The starting design was a helical minibinder of 89 residues, set against an EF-hand domain-containing protein from Malpighiales, or possibly one domain of it.

Target: MRQISTKGASKRLDEAQLRKIFIQFDANGDHVLSKEEIKKAFEHLGAVIPGYRANRGISHADANGDGQVNLTDELDDLVKYAVRVGYSVK

Starting design: SEKAVNIGLEFVRLLKEEVRNMSPKERRRFASLEEFVKEVSEKVFKLIKEGNSKELMRYLKLSFKIFKDDFGPYFPDLVKELERLLYNQ

Modelled complex:
Amino acid sequence: MRQISTKGASKRLDEAQLRKIFIQFDANGDHVLSKEEIKKAFEHLGAVIPGYRANRGISHADANGDGQVNLTDELDDLVKYAVRVGYSVK
Amino acid sequence: SEKAVNIGLEFVRLLKEEVRNMSPKERRRFASLEEFVKEVSEKVFKLIKEGNSKELMRYLKLSFKIFKDDFGPYFPDLVKELERLLYNQ
């Protein structure tokens, strides 16, 4: 073990990197992620069951219940979900 | 192999049976399990049609780990059945 990681600092770095990944999947630039875009993001991250992960992520992040995740208010909760279930960049 | 196919079919059958037996209240609480089972079933049938027994078994074991992590506390008997099916326990 050559690298000592404080979990709080590593978690925030992972969140920042994951946030950038999810933003890249906003294909039409409308600042909202559809279920299909979130599914593709989880596929990119290596999810075994990406549709299921997208549904769970939306369930955690979609405060207004519209089935989408906006990049302003709701993205942070989607990112926290992804970190909690073990995803990171690389 | 026919053994891997039979394991995959039984894996999906057990998951589908659990969803089918849920009360309306449980179905609302565990709606994510229903989505999990649908997606896993579709992939398992696809892998069976492709004939790649090693990939099928790998997918089943990875899917089981996710099931155990996300639903295991709520379905302990199903975890034991699936584990026995996959690992002869």
């Amino acid at each position: 073990m050559r690298q000592i990681s404080t979990k709080g600092a590593s978690k925030r770095l992972d969140e920042a990197q994951l946030r950038k990944i999810f933003i890249q999947f906003d294909a039409n630039g409308d600042h909202v992620l559809s279920k299909e875009e979130i599914k593709k993001a989880f596929e990119h991250l290596g999810a075994v069951i990406p549709g299921y992960r997208a549904n769970r992520g939306i369930s955690h992040a979609d405060a207004n219940g519209d089935g989408q995740v906006n990049l302003t208010d709701e993205l942070d909760d989607l990112v926290k979900y992804a970190v909690r279930v073990g995803y990171s960049v690389k | 192999s026919e053994k891997a196919v039979n394991i995959g079919l039984e894996f999906v059958r057990l998951l589908k049976e659990e969803v089918r037996n849920m009360s309306p209240k449980e179905r609302r609480r565990f709606a994510s399990l229903e989505e999990f089972v649908k997606e896993v079933s579709e992939k398992v049938f696809k892998l069976i049609k492709e004939g790649n027994s090693k990939e099928l078994m790998r997918y089943l074991k990875l899917s089981f780990k996710i099931f155990k992590d996300d639903f295991g506390p709520y379905f302990p008997d199903l975890v034991k059945e699936l584990e026995r099916l996959l690992y002869n326990q």

The binder's second and third helices met a target loop, carrying V48 and I49, and the helix after it. From helix 2, F36 lay against target I49 and Y52, V40 touched I49, and E39 rested on I49 and G51 while hydrogen-bonding to the backbone of G51 and Y52. From helix 3, Y59 and L62 covered target V48, I66 spanned V48, I49 and Y52, and F71 met Y52. Binder D70 hydrogen-bonded to target Y52 and formed salt bridges with R53 and R56.

All structures and binding outcomes here were computed, and none was measured experimentally. Each design was made from, and compared with, the best so far, called the template.

## Design 1

The E39D/I66E/D70E variant lost much of its predicted affinity. No reliable pose emerged. Shortening binder residue 39 may have pulled it out of reach of the target backbone, while E66 put charge beside hydrophobic V48 and I49, and E70 lengthened the partner of the target arginines. These effects could not be separated.

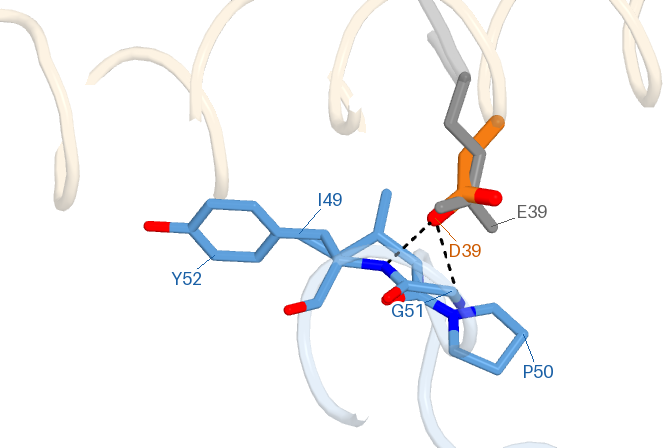
E39D near target I49, P50, G51 and Y52, with the old side chain gray, the new one orange and target residues blue. The close-ups each come from a single predicted structure, whose polar contacts are dashed; the text follows the consensus of the predictions, so the two can differ.

## Design 2

With E35P/F36E/F71I, predicted affinity fell steeply. The binder found no convincing placement. It had given up both aromatic rings that met target Y52, one of them for a charge, and proline could also have distorted helix 2.

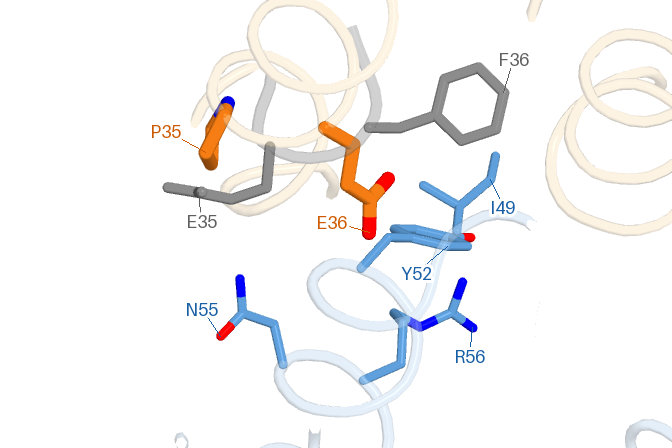
F36E and E35P, laid onto the earlier pose, near target I49, Y52, N55 and R56.

## Design 3

After S63I, modelled binding moved downward. Serine had only grazed target V48 and I49. Isoleucine settled against I49, but binder V40 lost that residue and I66 lost V48 and Y52. The branched side chain seemingly made its own contact by displacing its neighbours.

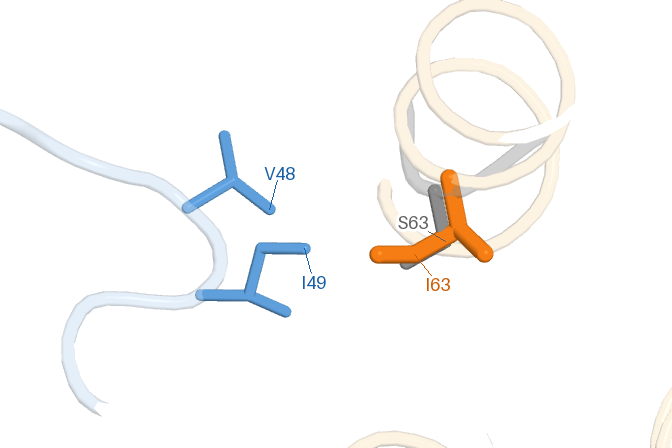
S63I beside target V48 and I49.

## Design 4

Under S32F/F36W/V40L, predicted binding was far worse. All three replacements added bulk to helix 2, where it faced target I49, Y52 and R56. Crowding was a plausible cause, though there was no dependable pose to show it.

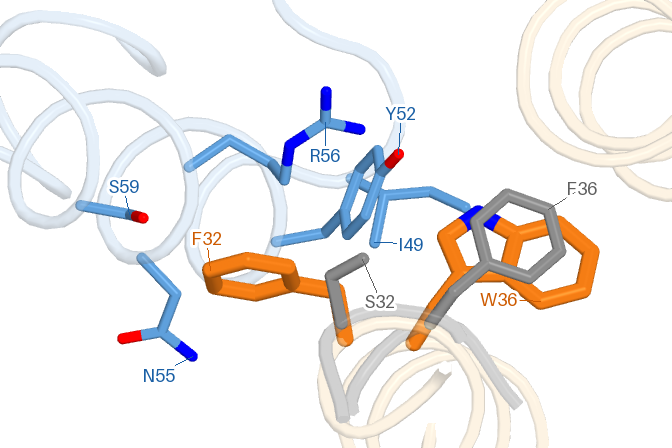
S32F and F36W with target I49, Y52, N55, R56 and S59.

## Design 5

Edited by F36Y/S53D/L62K, the binder was expected to bind about as strongly. Tyrosine kept the contacts with target I49 and Y52, and lysine still lay on V48, presumably through its hydrocarbon stem. Binder position 53 had no lasting contact before or after. The template stayed unchanged.

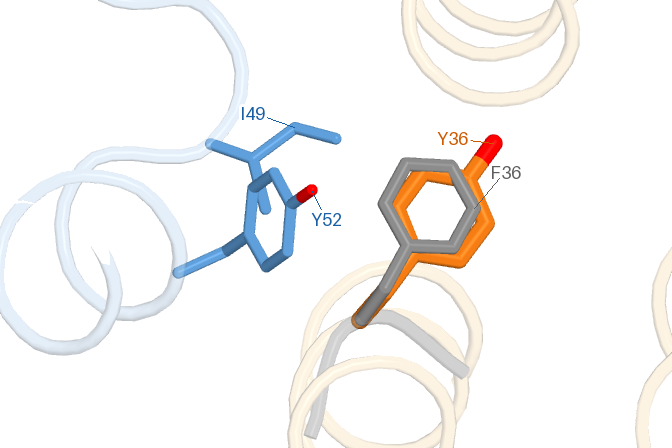
F36Y against target I49 and Y52.

## Design 6

The S63M variant suffered a large loss of predicted affinity. No trustworthy pose remained. As with isoleucine, a larger side chain had replaced serine beside target V48 and I49, which suggested that there was little room to fill.

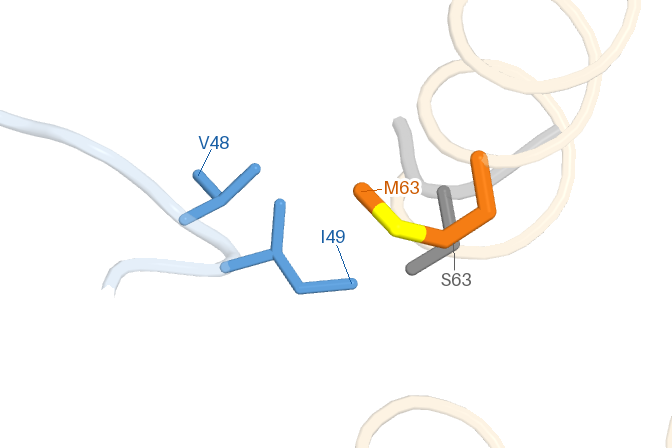
S63M beside target V48 and I49.

## Design 7

When E35N/E39K/L62Q was introduced, computed affinity dropped sharply. The pose became uncertain. Lysine could not accept hydrogen bonds from the target backbone at G51 and Y52 as glutamate could, making it a likely culprit, although the replacements near target N55 and V48 may have contributed.

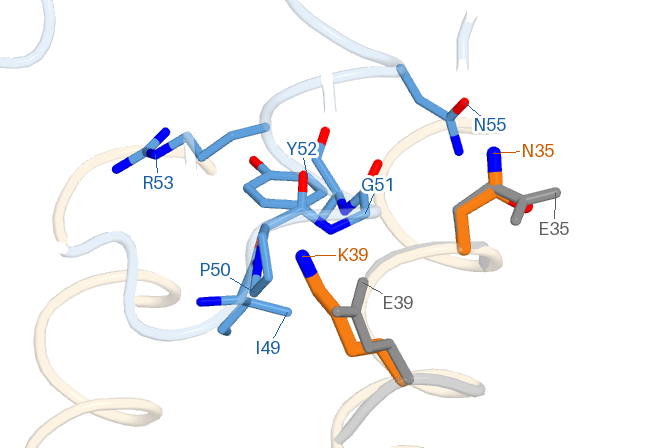
E39K and E35N, laid onto the earlier pose, with target I49, P50, G51, Y52, R53 and N55.

## Design 8

Following D70I, modelled binding moved far downward. The binder had no secure placement. Isoleucine could neither hydrogen-bond to target Y52 nor balance the charges of R53 and R56, so this lone replacement pointed to the carboxylate as an anchor.

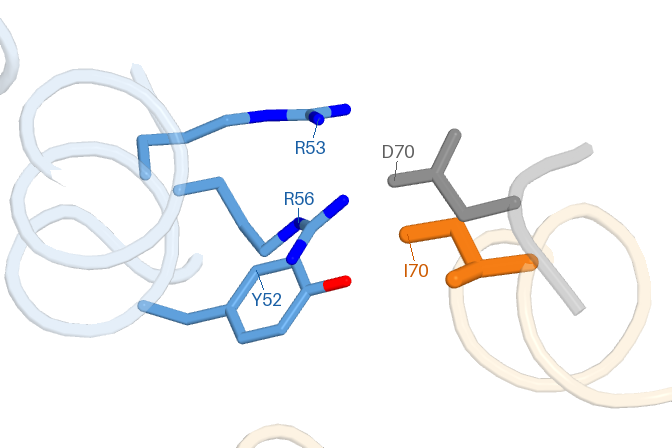
D70I facing target Y52, R53 and R56.

## Design 9

Under F36M, predicted binding was better. Methionine touched target I49 and Y52 just as phenylalanine had, so the contacts alone did not explain the gain. A slimmer, flexible hydrophobic chain may have fitted them more comfortably than a rigid ring. This design became the template.

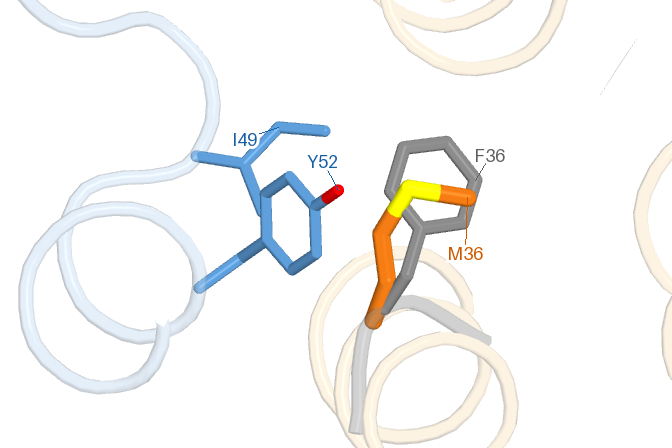
F36M against target I49 and Y52.

## Design 10

With V40E, the binder was predicted to bind less strongly. Glutamate still reached target I49, but brought a carboxylate where valine had offered only hydrocarbon. The likely cost was stripping water from a charge that found no partner.

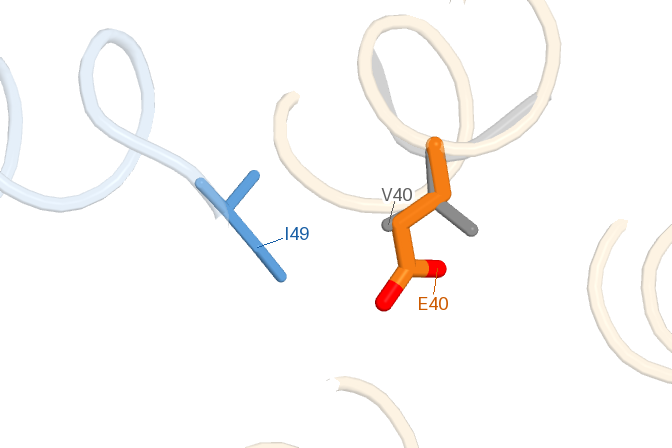
V40E beside target I49.

## Design 11

The M36L/E39H/Y59L variant lost a great deal of computed affinity. No credible pose was found. The binder had exchanged its carboxylate at the target backbone for histidine, its ring over target V48 for a smaller leucine, and its methionine for a branched chain. Any of these might have been responsible.

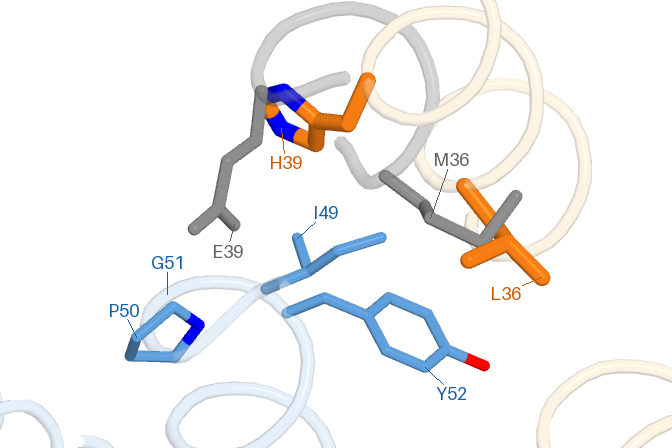
E39H and M36L near target I49, P50, G51 and Y52.

## Design 12

Once I66W was put in, predicted affinity fell a long way. The complex had no reliable arrangement. Isoleucine had fitted against target V48, I49 and Y52, and the much larger indole probably held the surfaces apart.

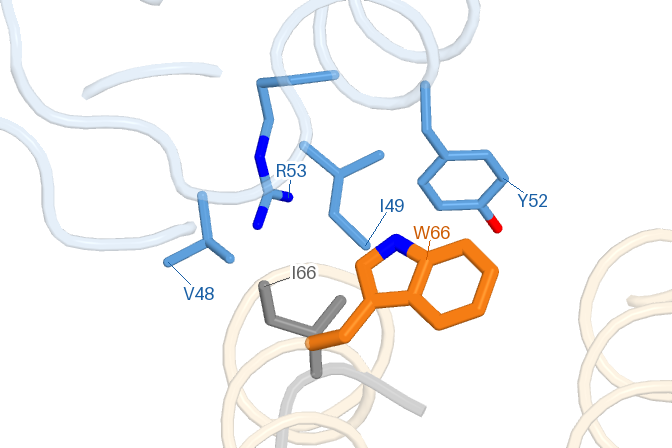
I66W among target V48, I49, Y52 and R53.

## Design 13

After D70L, modelled binding shifted steeply downward. Again the pose was unresolved. Leucine resembles aspartate in shape but lacks its charge, which strengthened the inference that target Y52, R53 and R56 needed a polar, acidic partner.

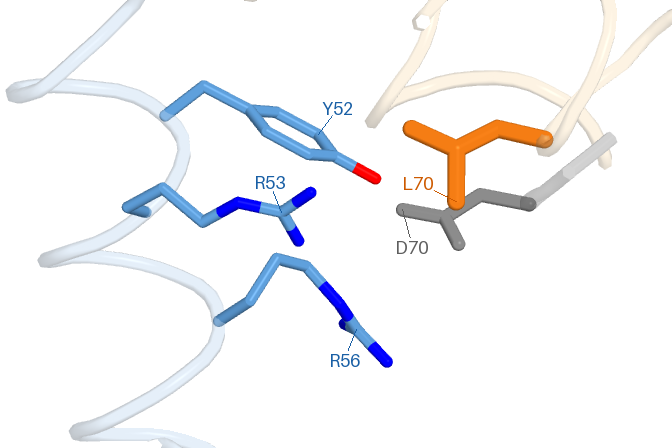
D70L facing target Y52, R53 and R56.

## Design 14

Under E35D/L62M/S63M, computed binding was much worse. No firm pose appeared. In the template, E35 hydrogen-bonded to target N55, which a shorter aspartate might have missed, and L62 covered V48. S63M had already been damaging alone, however, so little could be inferred about its companions.

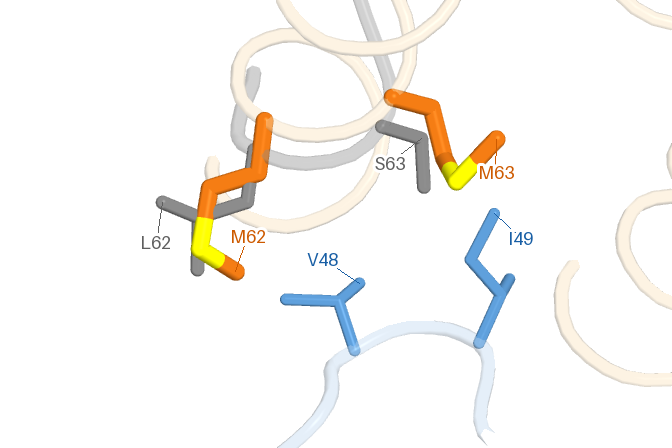
S63M and L62M near target V48 and I49.

## Design 15

Carrying S32W/I66Y/D70I, the binder was expected to bind far less strongly. It lacked a dependable pose. Losing the salt bridges from binder D70 to target R53 and R56 could have sufficed, as design 8 suggested, and the large rings near target Y52 may have added crowding.

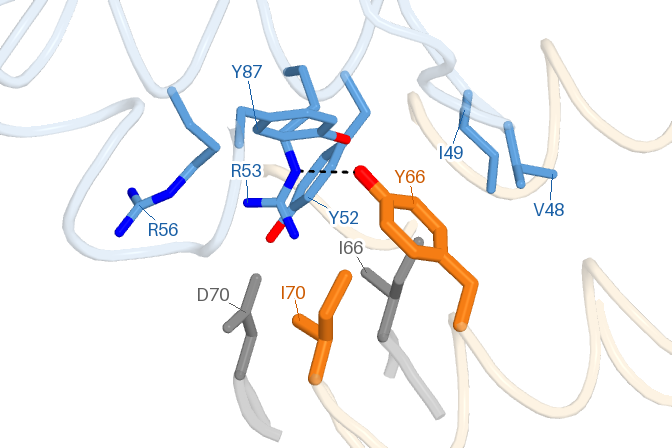
I66Y and D70I with target V48, I49, Y52, R53, R56 and Y87.

## Design 16

The E35V/I66T/F71Y variant gained predicted affinity. Valine traded a hydrogen bond with target N55 for packing against it. The smaller threonine let go of V48 but kept I49 and Y52, and Y71 maintained the ring's contact with Y52.

The unchanged binder S32 now nestled against target Y52 and R56 and hydrogen-bonded to N55. Helix 2 may have seated more closely, though no single replacement could be credited. All three were carried into the new template.

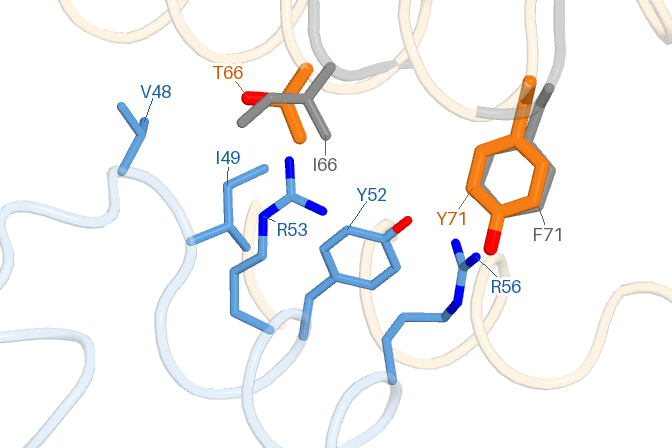
I66T and F71Y with target V48, I49, Y52, R53 and R56.

## Design 17

When R27K/S63A/K65R went in, predicted affinity held roughly steady. Binder positions 27 and 65 kept their positive charges and had no persistent target contact. Alanine, like serine, only brushed target V48 and I49, consistent with a site that suited small residues. The template was retained.

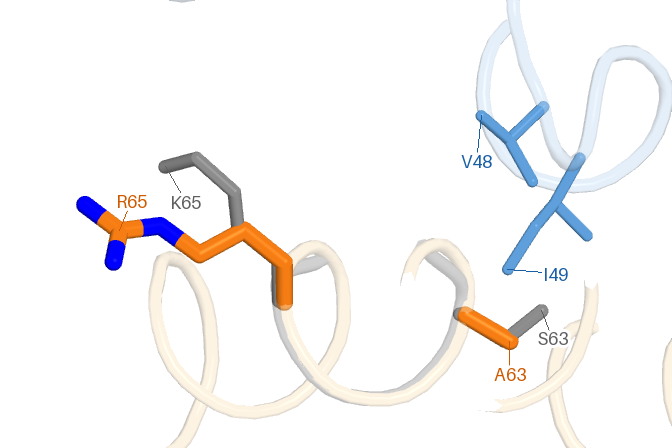
S63A and K65R, with target V48 and I49.

## Design 18

After K38D, modelled binding moved neither clearly up nor down. Neither side chain engaged the target steadily, which probably explained why reversing the charge mattered so little. The replacement was not kept.

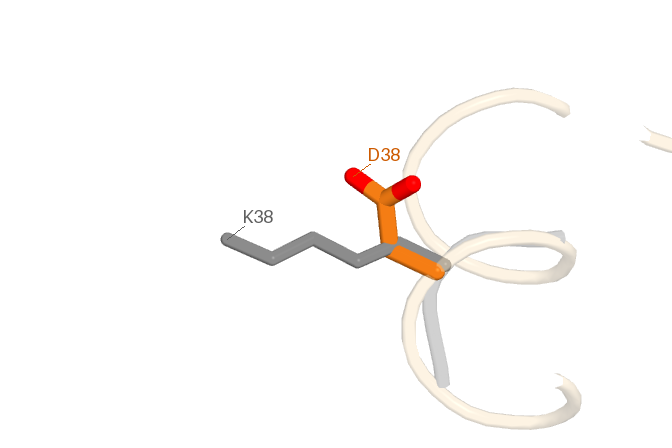
K38D, with no target residue close enough to be drawn.

## What the predictions favored

The best overall was design 16, which differed from the start by E35V/F36M/I66T/F71Y. Its interface was modelled with confidence, and its predicted binding was far better than that of the starting design.

Final design: SEKAVNIGLEFVRLLKEEVRNMSPKERRRFASLEVMVKEVSEKVFKLIKEGNSKELMRYLKLSFKTFKDDYGPYFPDLVKELERLLYNQ

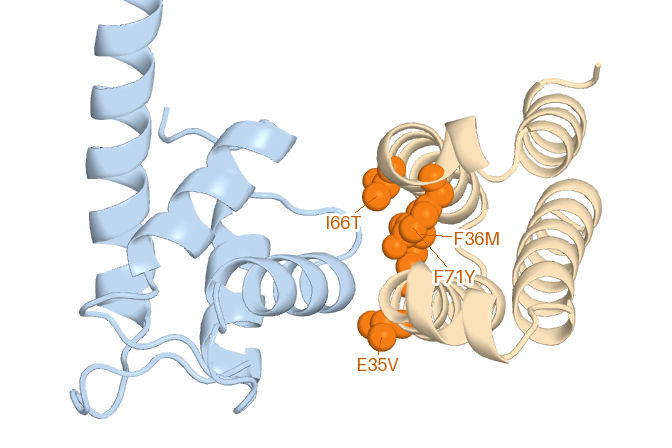
The final complex, with the target pale blue, the binder pale orange and side chains that differ from the start as orange spheres.

The predictions favored modestly sized side chains around the target's V48, I49 and Y52. On the binder, these were a flexible methionine at 36, a nonpolar valine at 40, serine or alanine at 63, and threonine at 66, which had arrived together with V35 and Y71. Binder Y59 and L62 covered target V48, with lysine apparently tolerated at 62. An aromatic ring at 71 met target Y52, while binder S32 and V35 engaged N55.

Acidic binder residues held the polar sites. D70, facing target Y52, R53 and R56, had the firmest support. E39, at the backbone of G51 and Y52, also appeared worth keeping, although it was only ever replaced in combination. The clearest things to avoid were a hydrophobic residue at binder position 70, a negative charge at 40, and added bulk at 63 or 66.